Fitting a minibinder to a DUF3558 domain-containing protein

An exposed β-strand poses a double chemical problem: its backbone needs hydrogen-bond partners, while its side chains may need quite different company. This site, on a DUF3558 domain-containing protein from Antrihabitans stalactiti, mixed arginines with greasy residues along such a strand, beside a helix and a sheet.

Target sequence: MRSGGLVRILRVAFPRSRRASLLLLAIGIAGCGGNGDSSVAVSAAPAAATHLTLGPCNSAADSEVVTATGVSTLTRVVTSPIGCQWEAGPASNLTVVRTWWYRGTSIEVERSHDLAARQQVADVKVGSLNGFSARVGADRCEVYLADVPDVVSWSVEFAGPPHADACDAATGLAQLSVDRGAQ

Starting 70-residue binder: MSLEEEVEKVARYIRDALKREFGYDEELKYEVKDRGFKYLVQFDFSNGKFFLAEIYEEDGFFYLTLEQIQ

Modelled complex:
Amino acid sequence: MRSGGLVRILRVAFPRSRRASLLLLAIGIAGCGGNGDSSVAVSAAPAAATHLTLGPCNSAADSEVVTATGVSTLTRVVTSPIGCQWEAGPASNLTVVRTWWYRGTSIEVERSHDLAARQQVADVKVGSLNGFSARVGADRCEVYLADVPDVVSWSVEFAGPPHADACDAATGLAQLSVDRGAQ
Amino acid sequence: MSLEEEVEKVARYIRDALKREFGYDEELKYEVKDRGFKYLVQFDFSNGKFFLAEIYEEDGFFYLTLEQIQ
Repeated sequence: MRSGGLVRILRVAFPRSRRASLLLLAIGIAGCGGNGDSSVAVSAAPAAATHLTLGPCNSAADSEVVTATGVSTLTRVVTSPIGCQWEAGPASNLTVVRTWWYRGTSIEVERSHDLAARQQVADVKVGSLNGFSARVGADRCEVYLADVPDVVSWSVEFAGPPHADACDAATGLAQLSVDRGAQ
Repeated sequence: MSLEEEVEKVARYIRDALKREFGYDEELKYEVKDRGFKYLVQFDFSNGKFFLAEIYEEDGFFYLTLEQIQ
């Protein structure tokens, strides 16, 4: 569960002073960890469940991420069993691409968070999977697909003038994941 | 103490706090990656929980973003 209604992102600033920073960080982590709900029940689906079977980075190669975004300097900076993150540029002009496989959550929960954040939300369908996109202009887009009982996401955030529409890029990458994971 | 060493201490503190809140019985590994203008820290629990932190320093303050991915 992505924190059953608790915000899963903690943002805190604290003085670099060793004594003060340790104290403030302790308070911040305790606040972040107040949600004990990772227990969204996986539906009792048969062992032959029909959801996607995804490889590393949800079945997208680094070169395909470059192609979809037009950002040739993207470097993969996070690799994990549940997804990846790529970044390009300096702090003042950072492009970020992410993909995650969220186990035990739903697109209804994720949609409600994006609506509360006043993003432009639209229904999408990629292959046989239904989901939504959440957009800010042409330069930021998140695509979430229902792979019941899970959610697969792709997000693209351009920091400067984009070479491509962010939703087109995120949807294209999601299509790769669906095409390769459905076989 | 260097900035890198300070960030490493912050990462260990976050690791210990996460173990207390989400999985004190689970093995937790972390990796710090220096991006120049920030540090990325990923936290991998043996039970599959996954957290990602960004840490940077500006004007005497640390700025931390900690996200629970799984």

All structures and outcomes here were predicted by a model, and none was measured. The binder's fourth strand paired with target residues 8–16, its helix lay against the target's helix, and its sheet faced the target's sheet. Each mutant was built on the running best and compared with it. Residues belong to the binder unless marked as the target's.

1. L64Q+T65M+L66H changed the middle of strand 4, where L64 packed against target V12 and F14, T65 hydrogen-bonded to target R11, and L66 touched target L10. Computed binding went down sharply, and no reliable pose emerged. Polar groups probably suited the greasy strand face poorly, though no single mutation could be blamed.

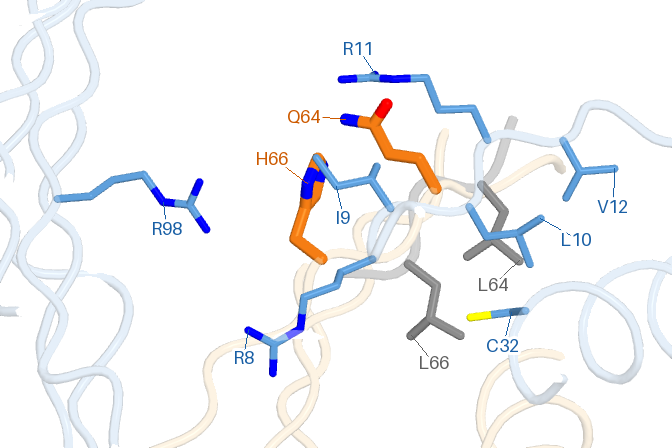
L64Q and L66H overlaid on the earlier pose near target L10, R11 and V12, with old side chains gray, new ones orange and target residues blue. In every panel, a dashed line is a polar contact in that particular model; only those that persist from model to model count as bonds in the text.

2. L52Y replaced a strand 3 leucine that rested on target V78. The predicted effect was strongly negative. The model could not place the binder with confidence, perhaps because the larger, hydroxyl-bearing ring did not fit between the sheets.

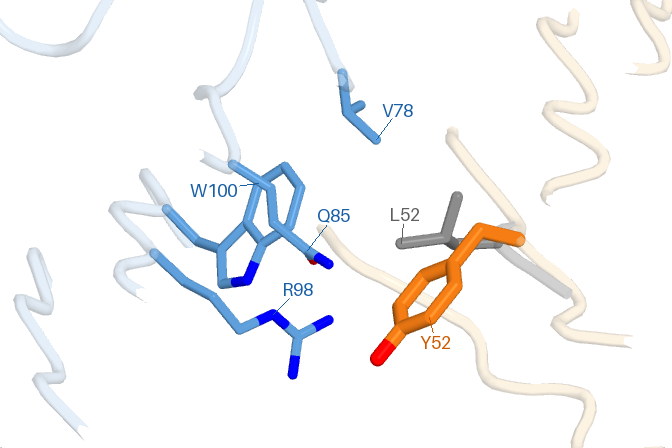
L52Y overlaid on the earlier pose near target V78, Q85, R98 and W100.

3. L18Y+K33Y+T65K altered a helix leucine grazing target I29, a lysine hydrogen-bonded to the target V77 backbone, and the threonine bonded to target R11. By the model, this mutant was far less likely to bind. It had no dependable pose. Repulsion between K65 and target R11 was one possible cause, added tyrosine bulk another.

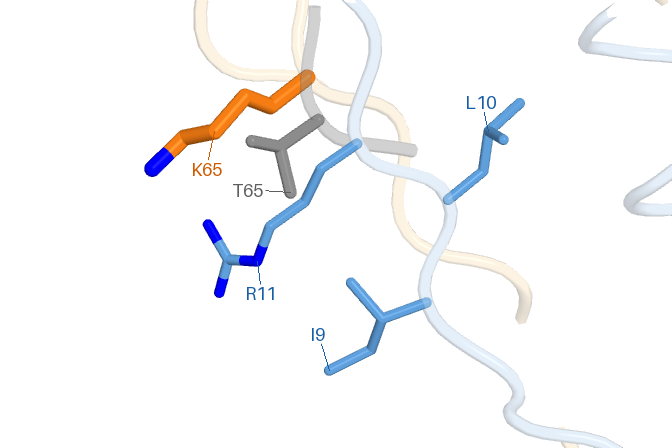
T65K overlaid on the earlier pose near target I9, L10 and R11.

4. D44E+L66I+Q68E changed a strand 2 aspartate with no steady contact and two strand 4 residues, which paired with and packed on target L10 and R8, respectively. The set was predicted to impair binding. E44 reached target P81 and I66 kept the leucine's contacts, while E68 retained only the backbone pairing. Lost packing on target R8 may have contributed.

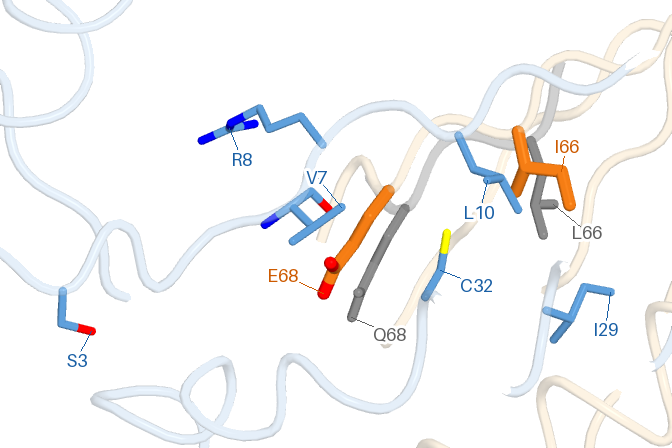
L66I and Q68E near target V7, R8, L10 and I29.

5. Y13I+Q42W+L66I involved a helix tyrosine lying on target L22, L25 and A26, a strand 2 glutamine hydrogen-bonded to the target T79 backbone, and the leucine on target L10. Computed binding went up, and all three were carried forward in the new running best. I13 kept target L22 and L25, I66 kept target L10, and D44 gained a salt bridge to target R103. W42 preserved the hydrogen bond and also covered target S80 and P81. That broader packing plausibly helped, although the credit could not be divided.

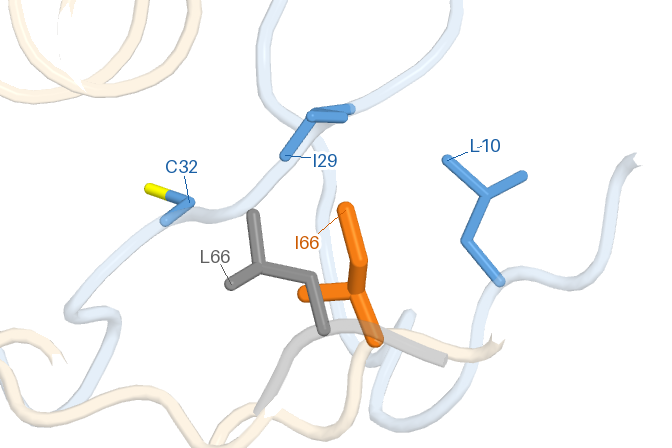
L66I near target L10, I29 and C32.

6. I69M swapped the strand 4 isoleucine that packed against target W100. The predicted effect was large and negative. M69 still touched that tryptophan, but W42 shifted from target S80 and P81 to V78. A flexible, unbranched chain may have braced this corner less well.

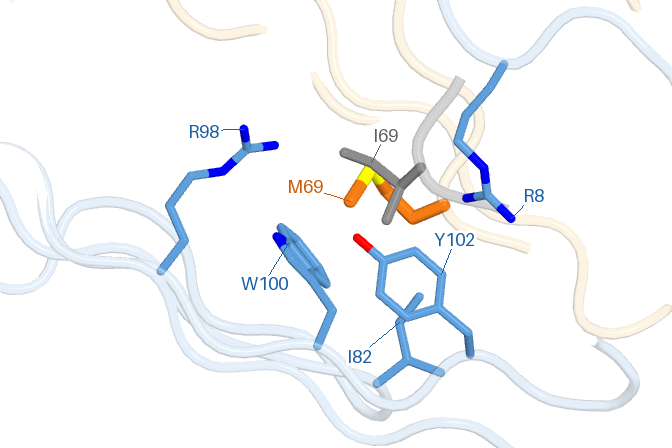
I69M near target I82, R98, W100 and Y102.

7. E6M removed a helix glutamate that packed on target R16 and formed a salt bridge with it. Binding became less likely, by the model. M6 touched target F14 instead, and W42 again left target S80 and P81. A nonpolar residue may have been a poorer neighbor for the arginine.

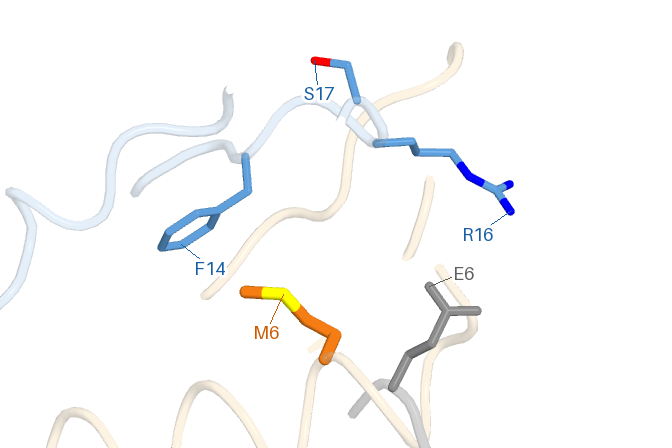
E6M near target F14, R16 and S17.

8. E67G deleted a strand 4 side chain that lay against target I9 and formed a salt bridge with target R98. Computed binding fell steeply, leaving no trustworthy pose. Glycine offered neither packing nor charge, and probably loosened the strand as well.

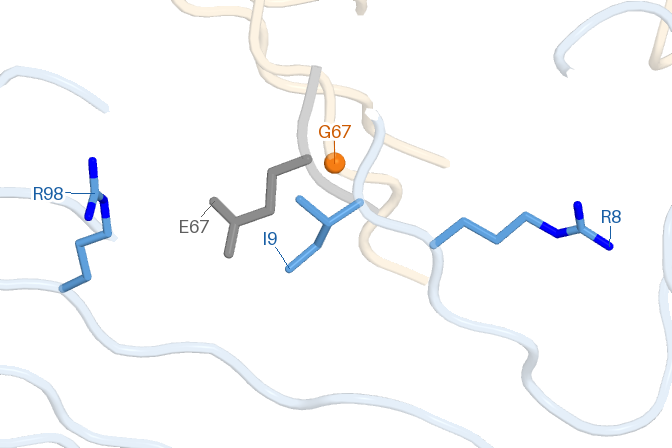
E67G near target R8, I9 and R98.

9. K33E+E67Q+Q70V changed a lysine now only brushing target R76 and V77, the partner of target R98, and the terminal glutamine, which touched target Y102 and R103 and hydrogen-bonded to the latter's backbone. Together they were predicted to impair binding severely. No convincing complex formed in the model. Losing the charge at 67 and the amide at 70 were both plausible causes.

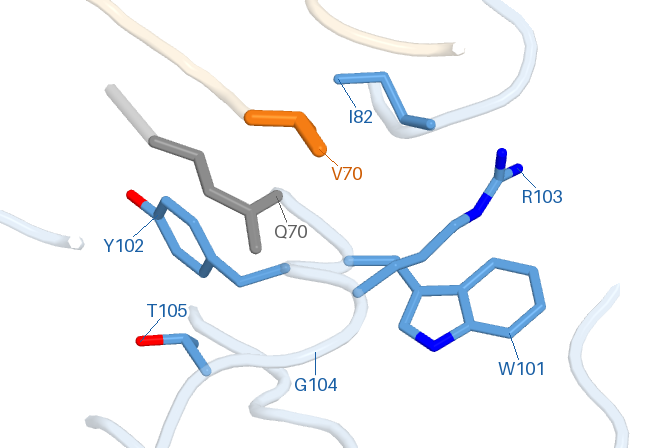
Q70V near target W101, Y102 and R103.

10. E6Q+I13L+I66V made conservative swaps at residues touching target R16, target L22 and L25, and target L10, respectively. Computed binding was essentially unchanged, and the running best stayed. Q6 only skimmed target R16, L13 moved to target S21 and L24, and V66 kept just its backbone pairing. The E6 salt bridge thus seemed dispensable here, so its loss alone might not have explained E6M.

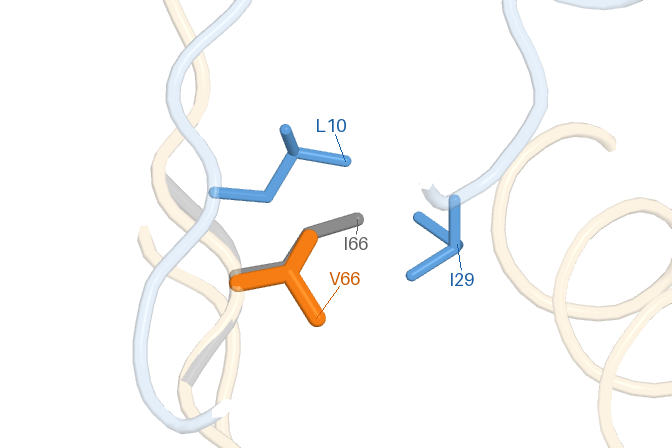
I66V near target L10 and I29.

11. F50V shrank the strand 3 phenylalanine that packed on target S80, I82 and W100. The mutant was much less likely to bind, by the model, and its placement was uncertain. Valine was still hydrophobic but probably too short to span that patch.

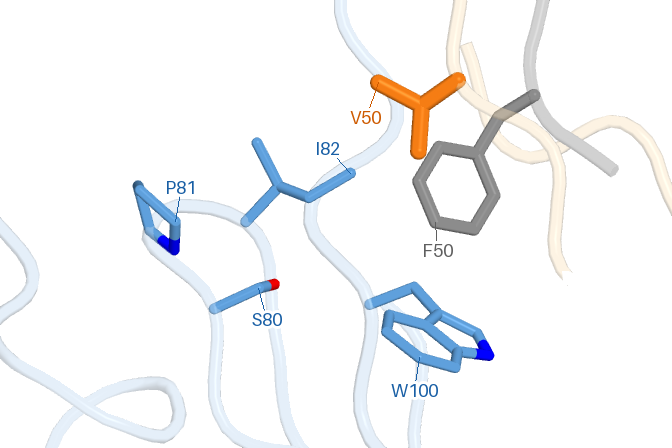
F50V near target S80, P81, I82 and W100.

12. A17E+L52K+E57R changed a helix alanine grazing target L25, a leucine now lightly touching target V78, Q85, R98 and W100, and a strand 3 glutamate salt-bridged to target R16. The predicted effect was heavily negative. With no reliable pose, the cause stayed open, but K52 and R57 each brought positive charge toward a target arginine.

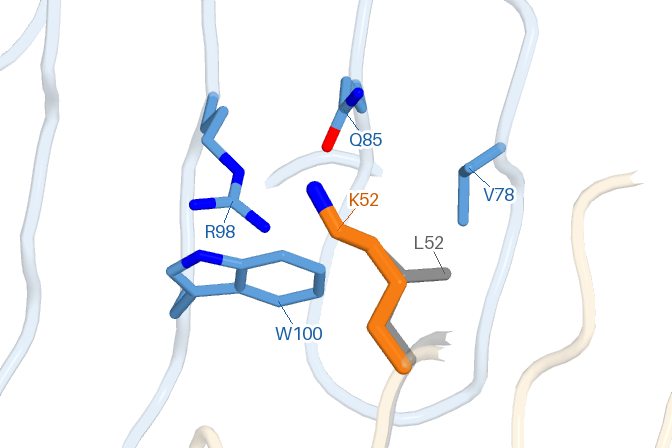
L52K overlaid on the earlier pose near target V78, Q85, R98 and W100.

13. Y63S+T65Y+I69L altered three strand 4 residues that packed on target A13, R11 and W100, respectively. Computed binding dropped a long way. S63 had no steady contact and Y65 only brushed target I9, although L69 touched target I82 and W100. I13 also lost its helix packing and W42 its hydrogen bond, suggesting that the disturbance spread beyond the strand.

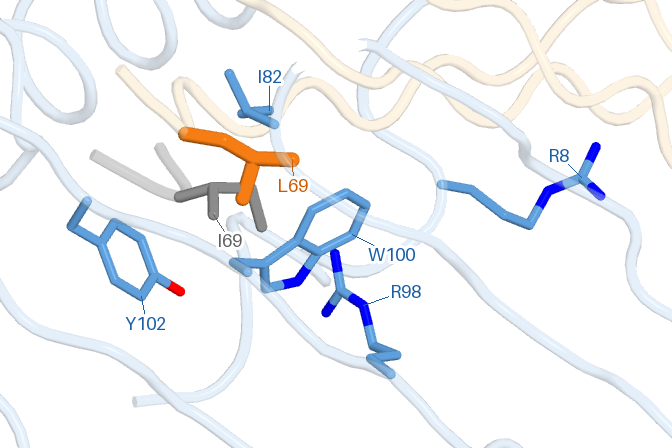
I69L near target I82, R98, W100 and Y102.

14. M1W+F61Q+Q68Y replaced a methionine barely reaching target R16, a strand 4 phenylalanine on target F14 and P15, and a glutamine backbone-paired with target R8. This combination was predicted to impair binding greatly. W1 packed on target R16 while E6 lost it, Y68 kept the pairing, and Q61 only grazed target A13 and F14. Lost aromatic packing and competition for the arginine were both candidate reasons.

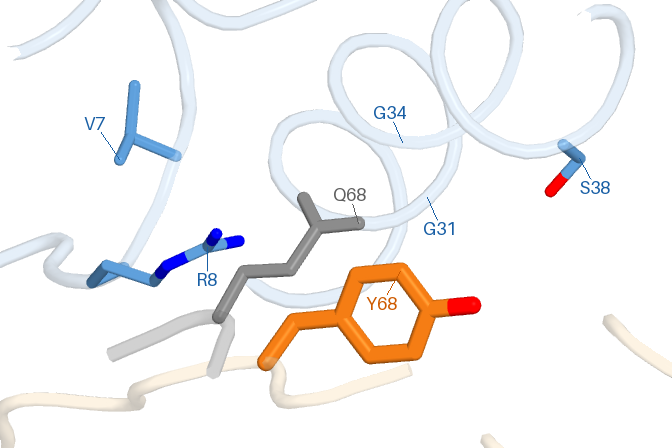
Q68Y near target V7, R8 and G31.

15. W42S removed the tryptophan that bonded to the target T79 backbone and covered target S80 and P81. Computed binding went down substantially. S42 made no lasting contact, and the salt bridge from D44 to target R103 disappeared. Serine was presumably too short to reach the target, supporting a role for W42 in the earlier gain.

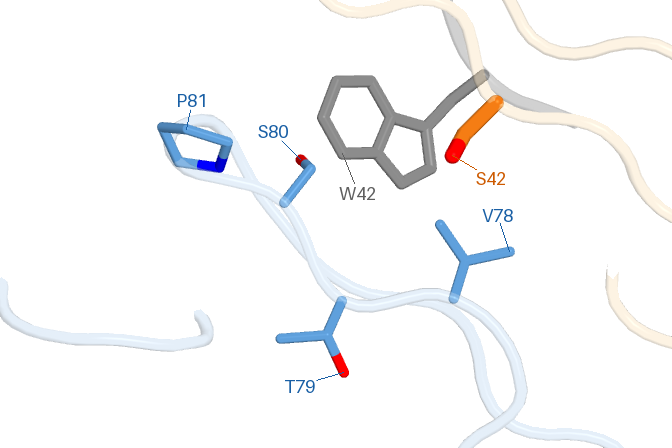
W42S near target V78, T79, S80 and P81.

16. F50D put an acid in place of the ring on target S80, I82 and W100. By the model, binding became far less likely, with no well-defined pose. Like valine, aspartate probably left the patch unfilled, and it added a charge that would be costly to bury.

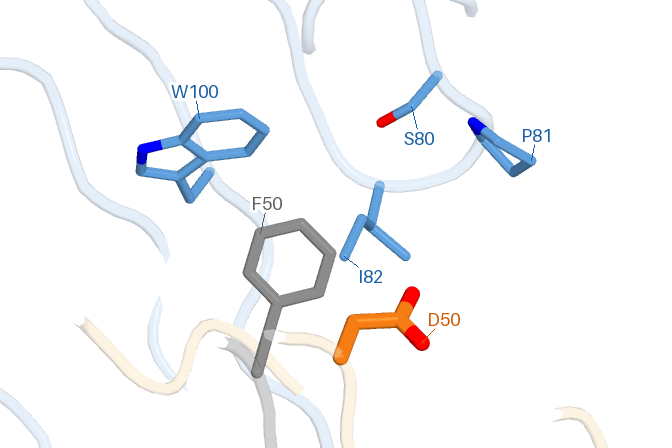
F50D near target S80, P81, I82 and W100.

17. R20L+E31Q+L52Q changed three lightly contacting residues: R20 by target A26, E31 by target T79, and L52 by target V78, Q85, R98 and W100. The predicted effect was markedly negative, and the model settled on no pose. Although the mutations were confounded, the three replacements of L52 together suggested a need for a compact nonpolar side chain.

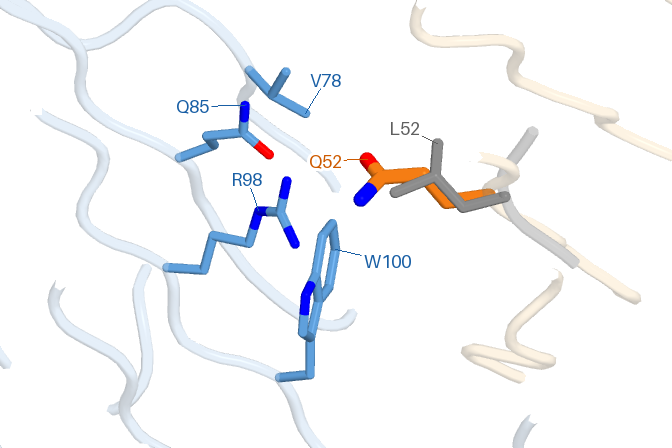
L52Q overlaid on the earlier pose near target V78, Q85, R98 and W100.

18. Q70N shortened the terminal glutamine, which packed on target Y102 and R103 and hydrogen-bonded to the latter's backbone. It was predicted to improve binding and became the running best. N70 kept target Y102 and the backbone bond, and traded packing on target R103 for another hydrogen bond to it. The shorter chain probably positioned its amide better.

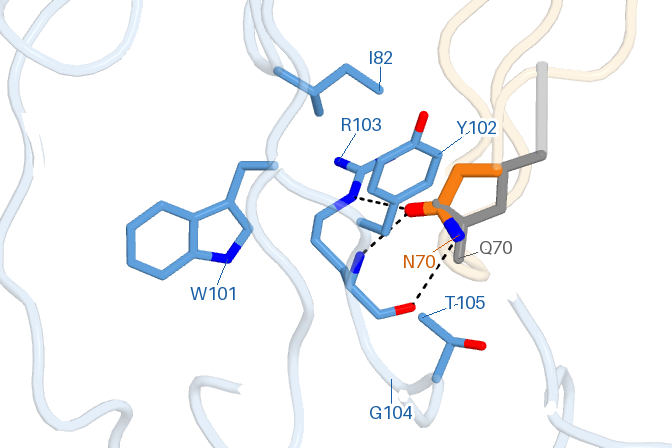
Q70N near target W101, Y102 and R103.

The best design overall carried Y13I+Q42W+L66I+Q70N. It had a confidently modelled interface and better predicted binding than the start.

Final sequence: MSLEEEVEKVARIIRDALKREFGYDEELKYEVKDRGFKYLVWFDFSNGKFFLAEIYEEDGFFYLTIEQIN

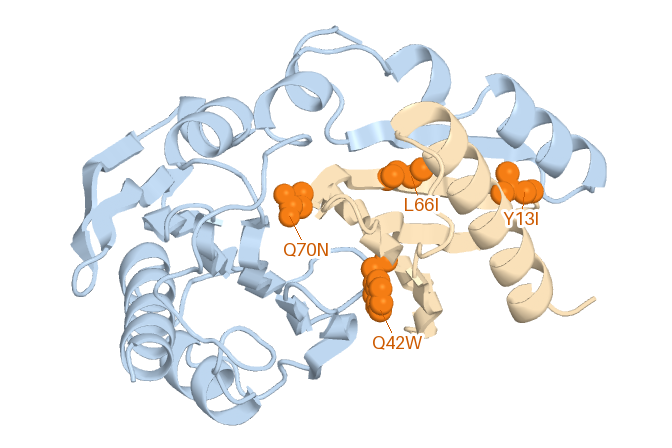
The whole final complex, with the target pale blue, the binder pale orange and side chains differing from the start as orange spheres.

The predictions favored a strand paired along target R8–R16, backed by hydrophobic packing on the target's sheet. Single mutations gave the clearest preferences: tryptophan at 42 over target S80 and P81, phenylalanine at 50 against target I82 and W100, leucine at 52, and isoleucine at 69 beside target W100. Polar partners were favored near the target's arginines, with glutamate at 67 for R98, asparagine at 70 for R103, and, less strictly, glutamate at 6 for R16.

Combined mutations more tentatively supported keeping F61, Y63, L64 and T65 along the paired strand, while 13 and 66 tolerated different aliphatic residues. The predictions argued against shrinking the aromatics at 42 and 50, putting tyrosine at 52, methionine at 69 or glycine at 67, and probably against polar groups on the greasy contacts or positive charges facing the target's arginines.